Client: The target is a pentapeptide repeat-containing protein from Geobacter metallireducens.

Target sequence: MGQFSIAVDSEGAYIHHSRFNGANFTGADMKKVNIEKGNFTDANLTNASFTGAKLRYATFKGAVLKGADFSFADLSYTDLSSLDLGGANFRGANLEGTTLTGATFNRADFRGADLTRSRYGVTTVYDSSSSRLVEDFAPVTCAELQDAGATIDSTTKCVKGH

Starting minibinder: MSASNKNVSSSFIAKSGKEYTLPPPDVSDLTKEQKKIIKSDLSDEEALFKLLKSLPKLKKQYNEIKKKEGKKDLLKFLKIAFIFFLLIKAQLKQ

Structure prediction before any mutation:
């Protein structure tokens, strides 16, 4: 059994079909774990630490994130829609390409976070190819985060103006 | 402790096509001696391996994967087991 280290440096190992539906992660120390494509549907992540974790393409539908620490985590291309992100720590996190439609941000910390290419705003645009009005997404603006009570600073990558 | 992981499931499909599903990471299935392993001065890796040897289903899965599958599949199993160990450890702190 002691043939190798399994902590955070297990090279090339990926967890397939990781189903943590409804799992209780309350207060768990999950620093630097790699759970890419993990299913956290309805999971309780209250006060859990995912600092530096690799969580790309994970799903969090219905999850509770209150007090969770995602600082420096890779959450790129995750779906965070309709979640209460309030009180969660995203300092330095990669949130590129996340879906944030309907999410709330009160007291969430986004200092140093990368929110580029996020899908937050919904607007109606004319599609000339179909001759129809269609919905489209816009990245979250820094003003929207600030107005929602989130913490941001000059290092937060969000759309300026507003 | 107010929270349970009895319904938590994690699995992987090995190179052979066989699916391995680990037992739920719940402290209610542990003896006092097994809980002492988790609370000990051992590193988390040492504690995991000692606990794994004491849990018949996990021990059987480890041995089967080591014998019948490959090193990559054994690493997948151990990574899930380590994540489950961290969940059990958190339950014992509560």
């Amino acid at each position: 059994m002691g043939q190798f280290s399994i902590a955070v440096d297990s090279e090339g190992a990926y967890i397939h079909h990781s189903r943590f539906n409804g799992a209780n992660f309350t207060g768990a120390d999950m620093k630097k774990v790699n759970i890419e494509k993990g299913n956290f549907t309805d999971a309780n992540l209250t006060n859990a630490s995912f600092t530096g974790a690799k969580l790309r393409y994970a799903t969090f539908k219905g999850a509770v994130l209150k007090g969770a620490d995602f600082s420096f985590a890779d959450l790129s291309y995750t779906d965070l829609s309709s979640l209460d992100l309030g009180g969660a720590n995203f300092r330095g996190a990669n949130l590129e390409g996340t879906t944030l439609t309907g999410a709330t941000f009160n007291r969430a910390d986004f200092r140093g976070a990368d929110l580029t290419r996020s899908r937050y705003g919904v607007t109606t645009v004319y599609d000339s190819s179909s001759s129809r009005l269609v919905e489209d997404f816009a990245p979250v603006t820094c003003a929207e985060l600030q107005d929602a009570g989130a913490t941001i600073d000059s290092t937060t990558k969000c759309v300026k103006g507003h | 402790m107010s929270a349970s992981n009895k319904n938590v499931s994690s699995s992987f499909i090995a190179k052979s096509g066989k699916e391995y599903t680990l037992p739920p990471p719940d402290v209610s299935d542990l003896t006092k001696e097994q809980k002492k392993i988790i609370k000990s001065d051992l590193s988390d890796e040492e504690a995991l391996f000692k606990l794994l040897k004491s849990l018949p289903k996990l021990k059987k899965q480890y041995n089967e994967i080591k014998k019948k599958e490959g090193k990559k599949d054994l690493l997948k199993f151990l990574k899930i087991a380590f994540i489950f160990f961290l969940l059990i450890k958190a339950q014992l702190k509560q």

Consultant: All structures and binding outcomes here are computational predictions, not measurements.

Client: The first trial is E45W+L74W. Binder Glu45 grazes target Phe4, Ser5 and Ile6, while Leu74 has no stable target contact.

Consultant: Computed binding drops sharply, and no reliable binding mode emerges. Either bulky tryptophan might disturb the binder's helices. The starting design remains the reference, the best so far.

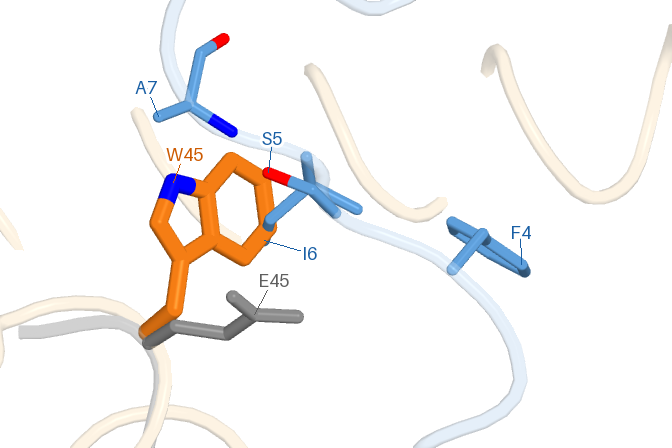
E45W overlaid on the reference pose near target Phe4, Ser5, Ile6 and Ala7, with the old side chain gray, the new one orange and target residues blue. Here and below, any dashes link polar atoms that lie close in one sampled model; the text goes by what most predictions agree on, which may be fewer bonds.

Client: What about N7G+S9E? Binder Asn7 makes no lasting contact, and Ser9, in the first strand, brushes target Arg19.

Consultant: The pair is expected to hurt badly, leaving the binder's placement uncertain. Glutamate could in principle pair with arginine, but it or the flexible glycine may unsettle the strand.

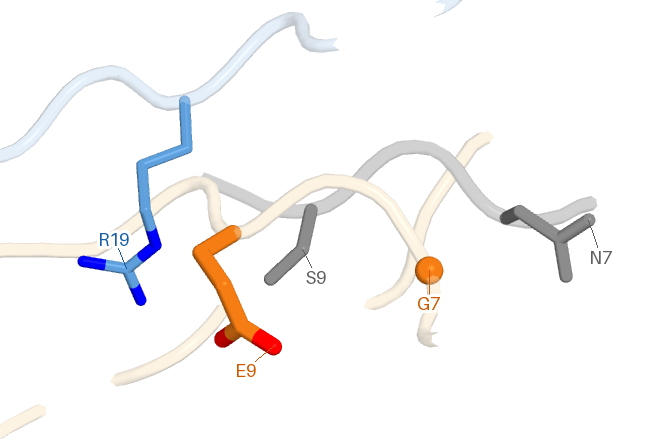
N7G+S9E overlaid on the reference pose beside target Arg19.

Client: And L52D? Leu52, in the binder's second helix, has no steady hold on the target.

Consultant: Predicted affinity falls steeply, with no dependable pose. Leucine may support the binder's own hydrophobic core, where a charge would be costly.

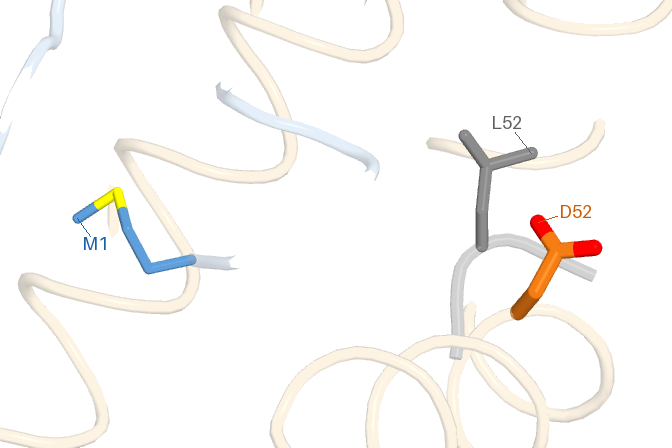
L52D near target Met1.

Client: L86R changes a leucine in the binder's fourth helix that rests against target Met30.

Consultant: This is expected to enhance affinity, and it becomes the reference. Arg86 keeps the Met30 contact and adds a salt bridge and a hydrogen bond to target Asp29, the latter through Asp29's backbone. Binder Leu87 also reaches Met30. Arginine probably suits this spot because its long stem covers nonpolar surface while its tip meets the acid.

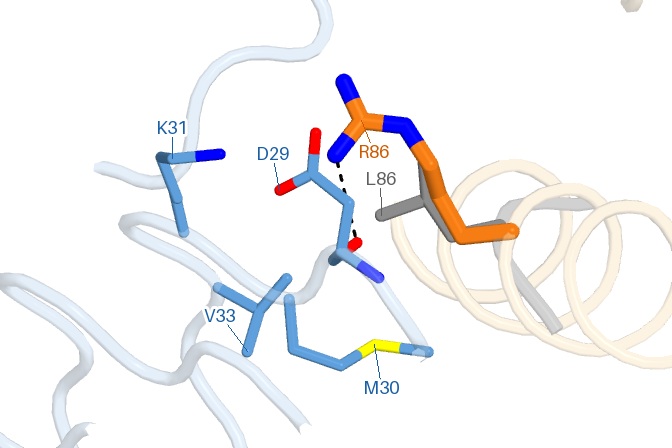
L86R with target Asp29, Met30, Lys31 and Val33.

Client: How does V8D fare? Binder Val8 sits in a loop against target Phe20 and Ala23.

Consultant: Computed binding goes far down, and no convincing complex forms. A carboxylate is probably a poor partner for that nonpolar patch.

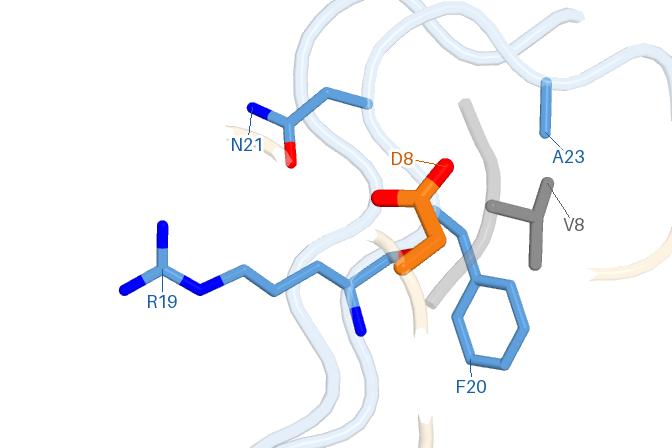
V8D with target Arg19, Phe20, Asn21 and Ala23.

Client: F82Y adds a hydroxyl to a binder ring that leans on target Ile6.

Consultant: It is expected to hurt. Tyr82 still meets Ile6, but binder Ala3 loses target Asn24. The hydroxyl may fit poorly in nonpolar surroundings, though the contacts don't settle the cause.

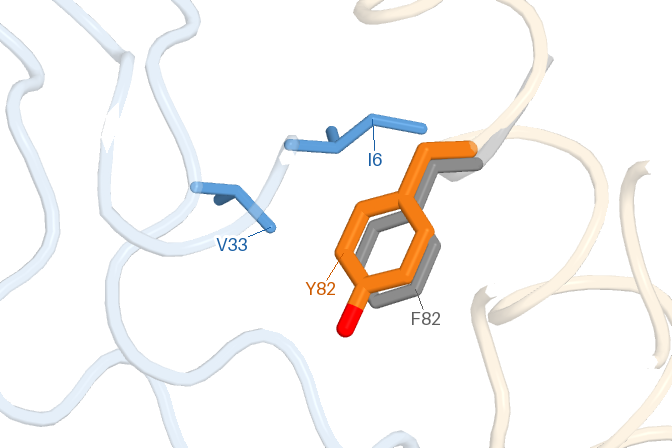
F82Y with target Ile6 and Val33.

Client: Take E46G+F49L. Binder Glu46 has no regular target partner, and Phe49 touches target Met1.

Consultant: Computed binding goes down. Neither new residue holds the target, although binder Ser11 gains a hydrogen bond to target His17's backbone. The lost ring contact or a helix loosened by glycine could be responsible.

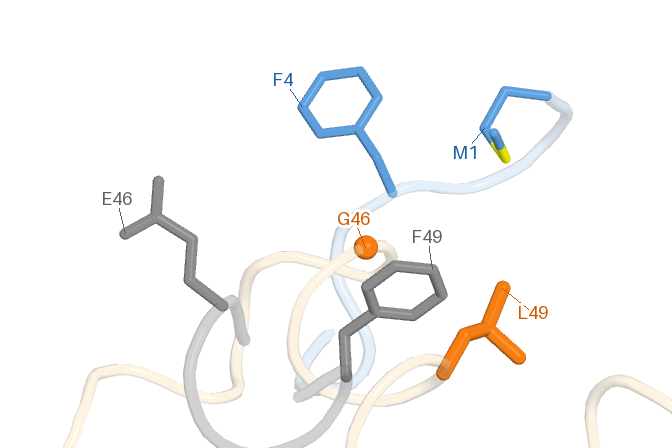
E46G+F49L near target Met1 and Phe4.

Client: What does L87Y do? Binder Leu87 nestles against target Phe20, Phe25 and Met30.

Consultant: Predicted binding is essentially unchanged, so the reference keeps leucine. Tyr87 contacts Ala23 and Phe25, and binder Gln91 replaces Asn5 in hydrogen bonding to target Asn24's backbone. The gains and losses seem to cancel.

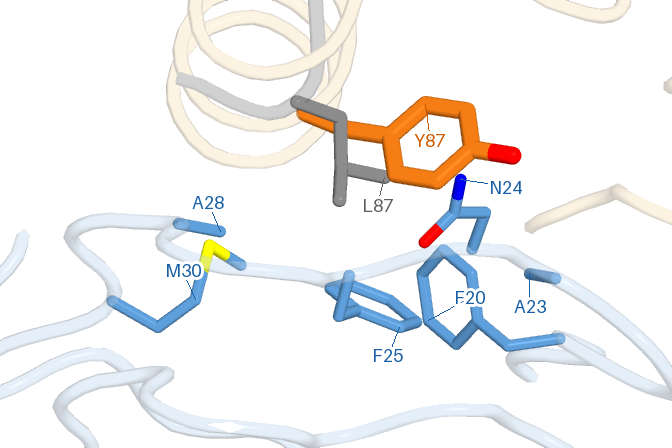
L87Y with target Phe20, Ala23, Asn24, Phe25, Ala28 and Met30.

Client: V8L+L87K alters both of those binder residues, each lying against target Phe20 and its nonpolar neighbors.

Consultant: A large loss of affinity is predicted, without a trustworthy pose. Lysine may bury a charge, or leucine may crowd valine's site; this trial cannot separate them.

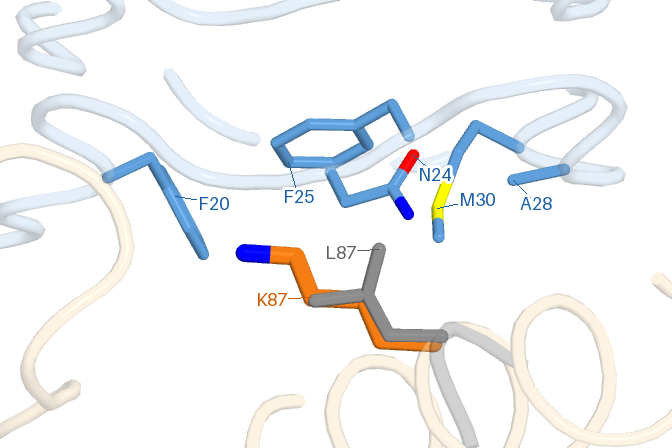
L87K overlaid on the reference pose with target Phe20, Asn24, Phe25, Ala28 and Met30.

Client: And L48F, where the binder's leucine only skims target Ile6?

Consultant: The substitution is expected to reduce affinity. Phe48 finds no stable contact. Binder Ala3 gains a hydrogen bond to target Asn24, but binder Ser9 and Ser11 lose their backbone pairing with target Arg19 and His16. The larger ring may shift the binder enough to loosen that strand.

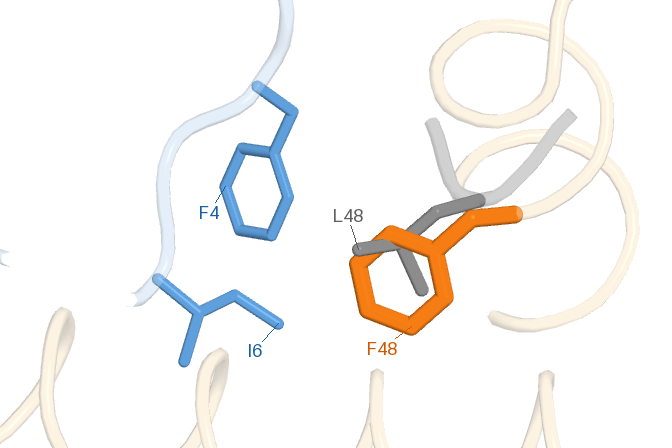
L48F near target Phe4 and Ile6.

Client: V8E puts glutamate where the binder's valine meets target Phe20 and Ala23.

Consultant: It is expected to hurt severely, and the binder finds no well-defined position. As with aspartate, the likely problem is charge against a hydrophobic surface, which extra reach doesn't solve.

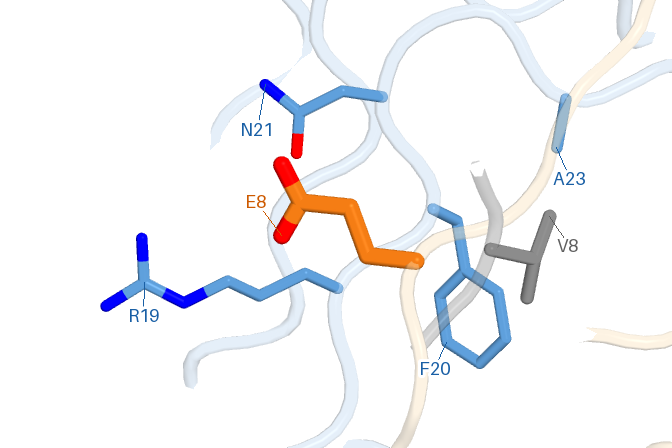
V8E with target Arg19, Phe20, Asn21 and Ala23.

Client: Consider K72V+K79S. Binder Lys72 has no persistent target contact, while Lys79 forms a salt bridge with target Asp9.

Consultant: Computed binding goes up, and both substitutions join the reference. Val72 stays off the target, and Ser79 lightly touches target Phe4 and Ile6. The salt bridge disappears, as do binder Ser11's backbone pairing with His16 and Phe82's contact with Ile6. These contacts don't explain the gain, and neither substitution can take the credit alone.

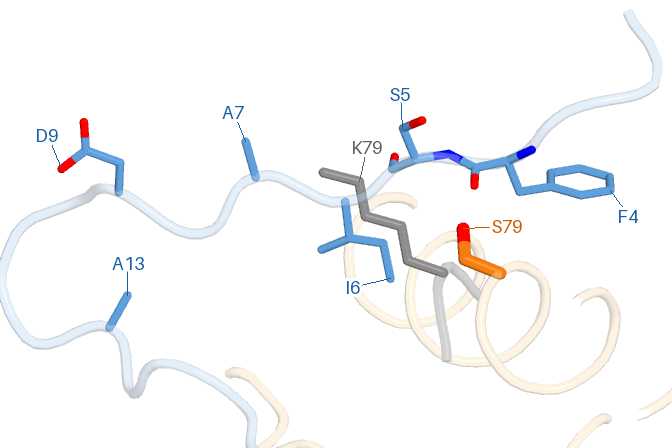
K79S with target Phe4, Ser5, Ile6, Ala7, Asp9 and Ala13.

Client: What about S43D, at a binder loop residue that doesn't engage the target?

Consultant: That is expected to reduce affinity. Asp43 makes no steady contact either, though binder Arg86 gains a hydrogen bond to target Lys31's backbone. Any cost seems indirect.

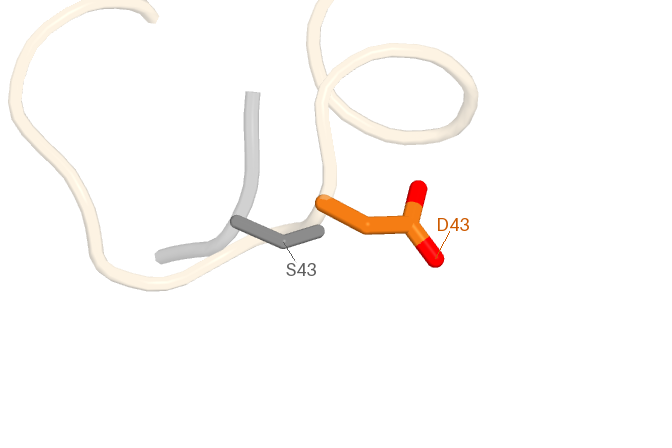
S43D, with no target residue close enough to draw.

Client: P24A replaces a binder loop proline that also lacks a target partner.

Consultant: It is expected to help, and becomes the reference. Ala24 stays clear of the target. Binder Gln91 takes over from Asn5 at target Asn24's backbone, while Leu87 loses Phe20 and Met30. Removing the rigid proline may let the binder settle differently, but the contacts give no clear reason.

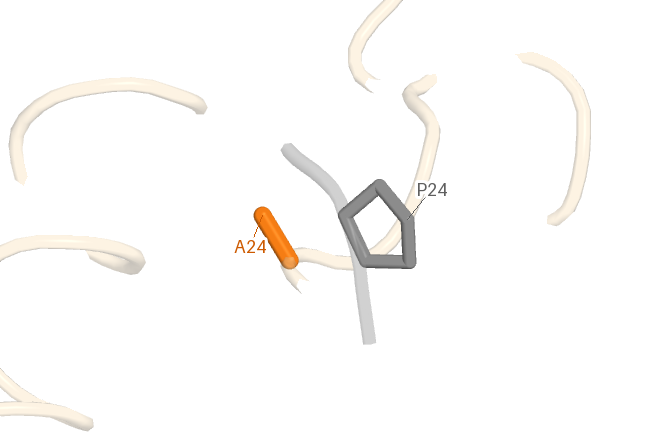
P24A, with no target residue within drawing range.

Client: How does S43D behave in this reference, where binder Ser43 still lacks a target contact?

Consultant: Computed binding goes down, this time steeply, so serine stays. Asp43 remains unengaged, and binder Arg86 again bonds to Lys31's backbone but now loses its packing against target Asp29. Neighboring binder Asp44 already lies near Asp29, so more negative charge here may be unwelcome.

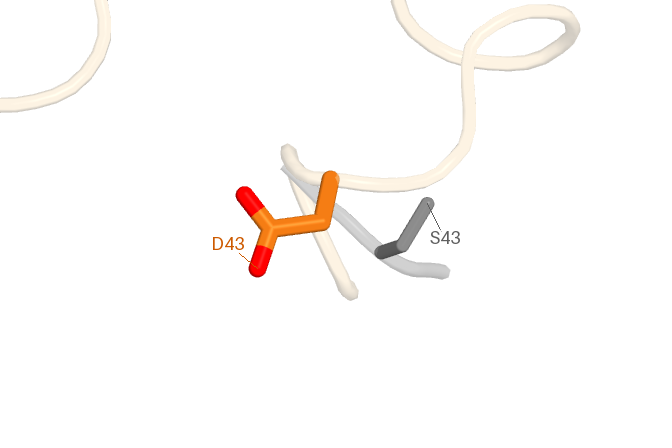
S43D in the P24A background, with no target residue near enough to show.

Client: Which design is best overall?

Consultant: The one carrying P24A+K72V+K79S+L86R. Its predicted binding is far better than the starting design's, and its interface is modelled with confidence.

Final sequence: MSASNKNVSSSFIAKSGKEYTLPAPDVSDLTKEQKKIIKSDLSDEEALFKLLKSLPKLKKQYNEIKKKEGKVDLLKFLSIAFIFFRLIKAQLKQ

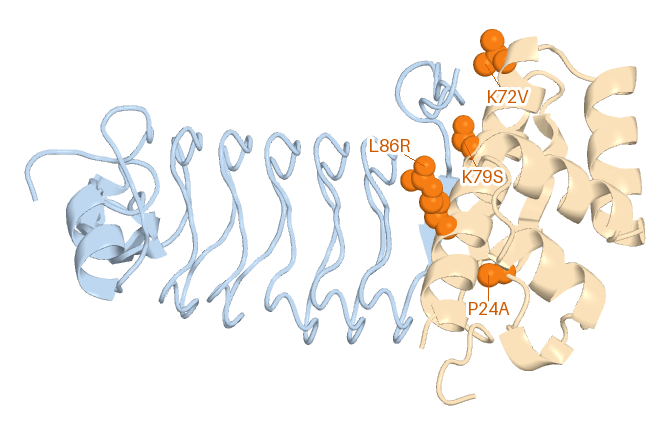
The final complex, with the target pale blue, the binder pale orange and side chains that differ from the start as orange spheres.

Client: What does this target want from a binder?

Consultant: The predictions favor a short strand and a largely hydrophobic helix working together. Binder Ser9 and Ser11 pair through their backbones with target Arg19, His16 and His17, while Ser10 hydrogen bonds to Ser18. Just before that strand, the nonpolar Val8 covers target Phe20 and Ala23.

Along the helix, binder Ile80, Phe82, Ile83, Phe84, Leu87 and Ala90 supply nonpolar side chains for target Phe4, Ile15, Phe20, Phe25, Ala28, Val33 and Ile35, with tyrosine tolerated at 87. Position 86 favors arginine, facing target Asp29 and Met30, and binder Gln91 and Gln94 add hydrogen bonds at target Asn24 and Thr26.

The predictions disfavor acids at binder positions 8, 43 and 52, phenylalanine at 48 and tyrosine at 82. Positions away from the interface need care too, since substitutions there move computed binding in both directions.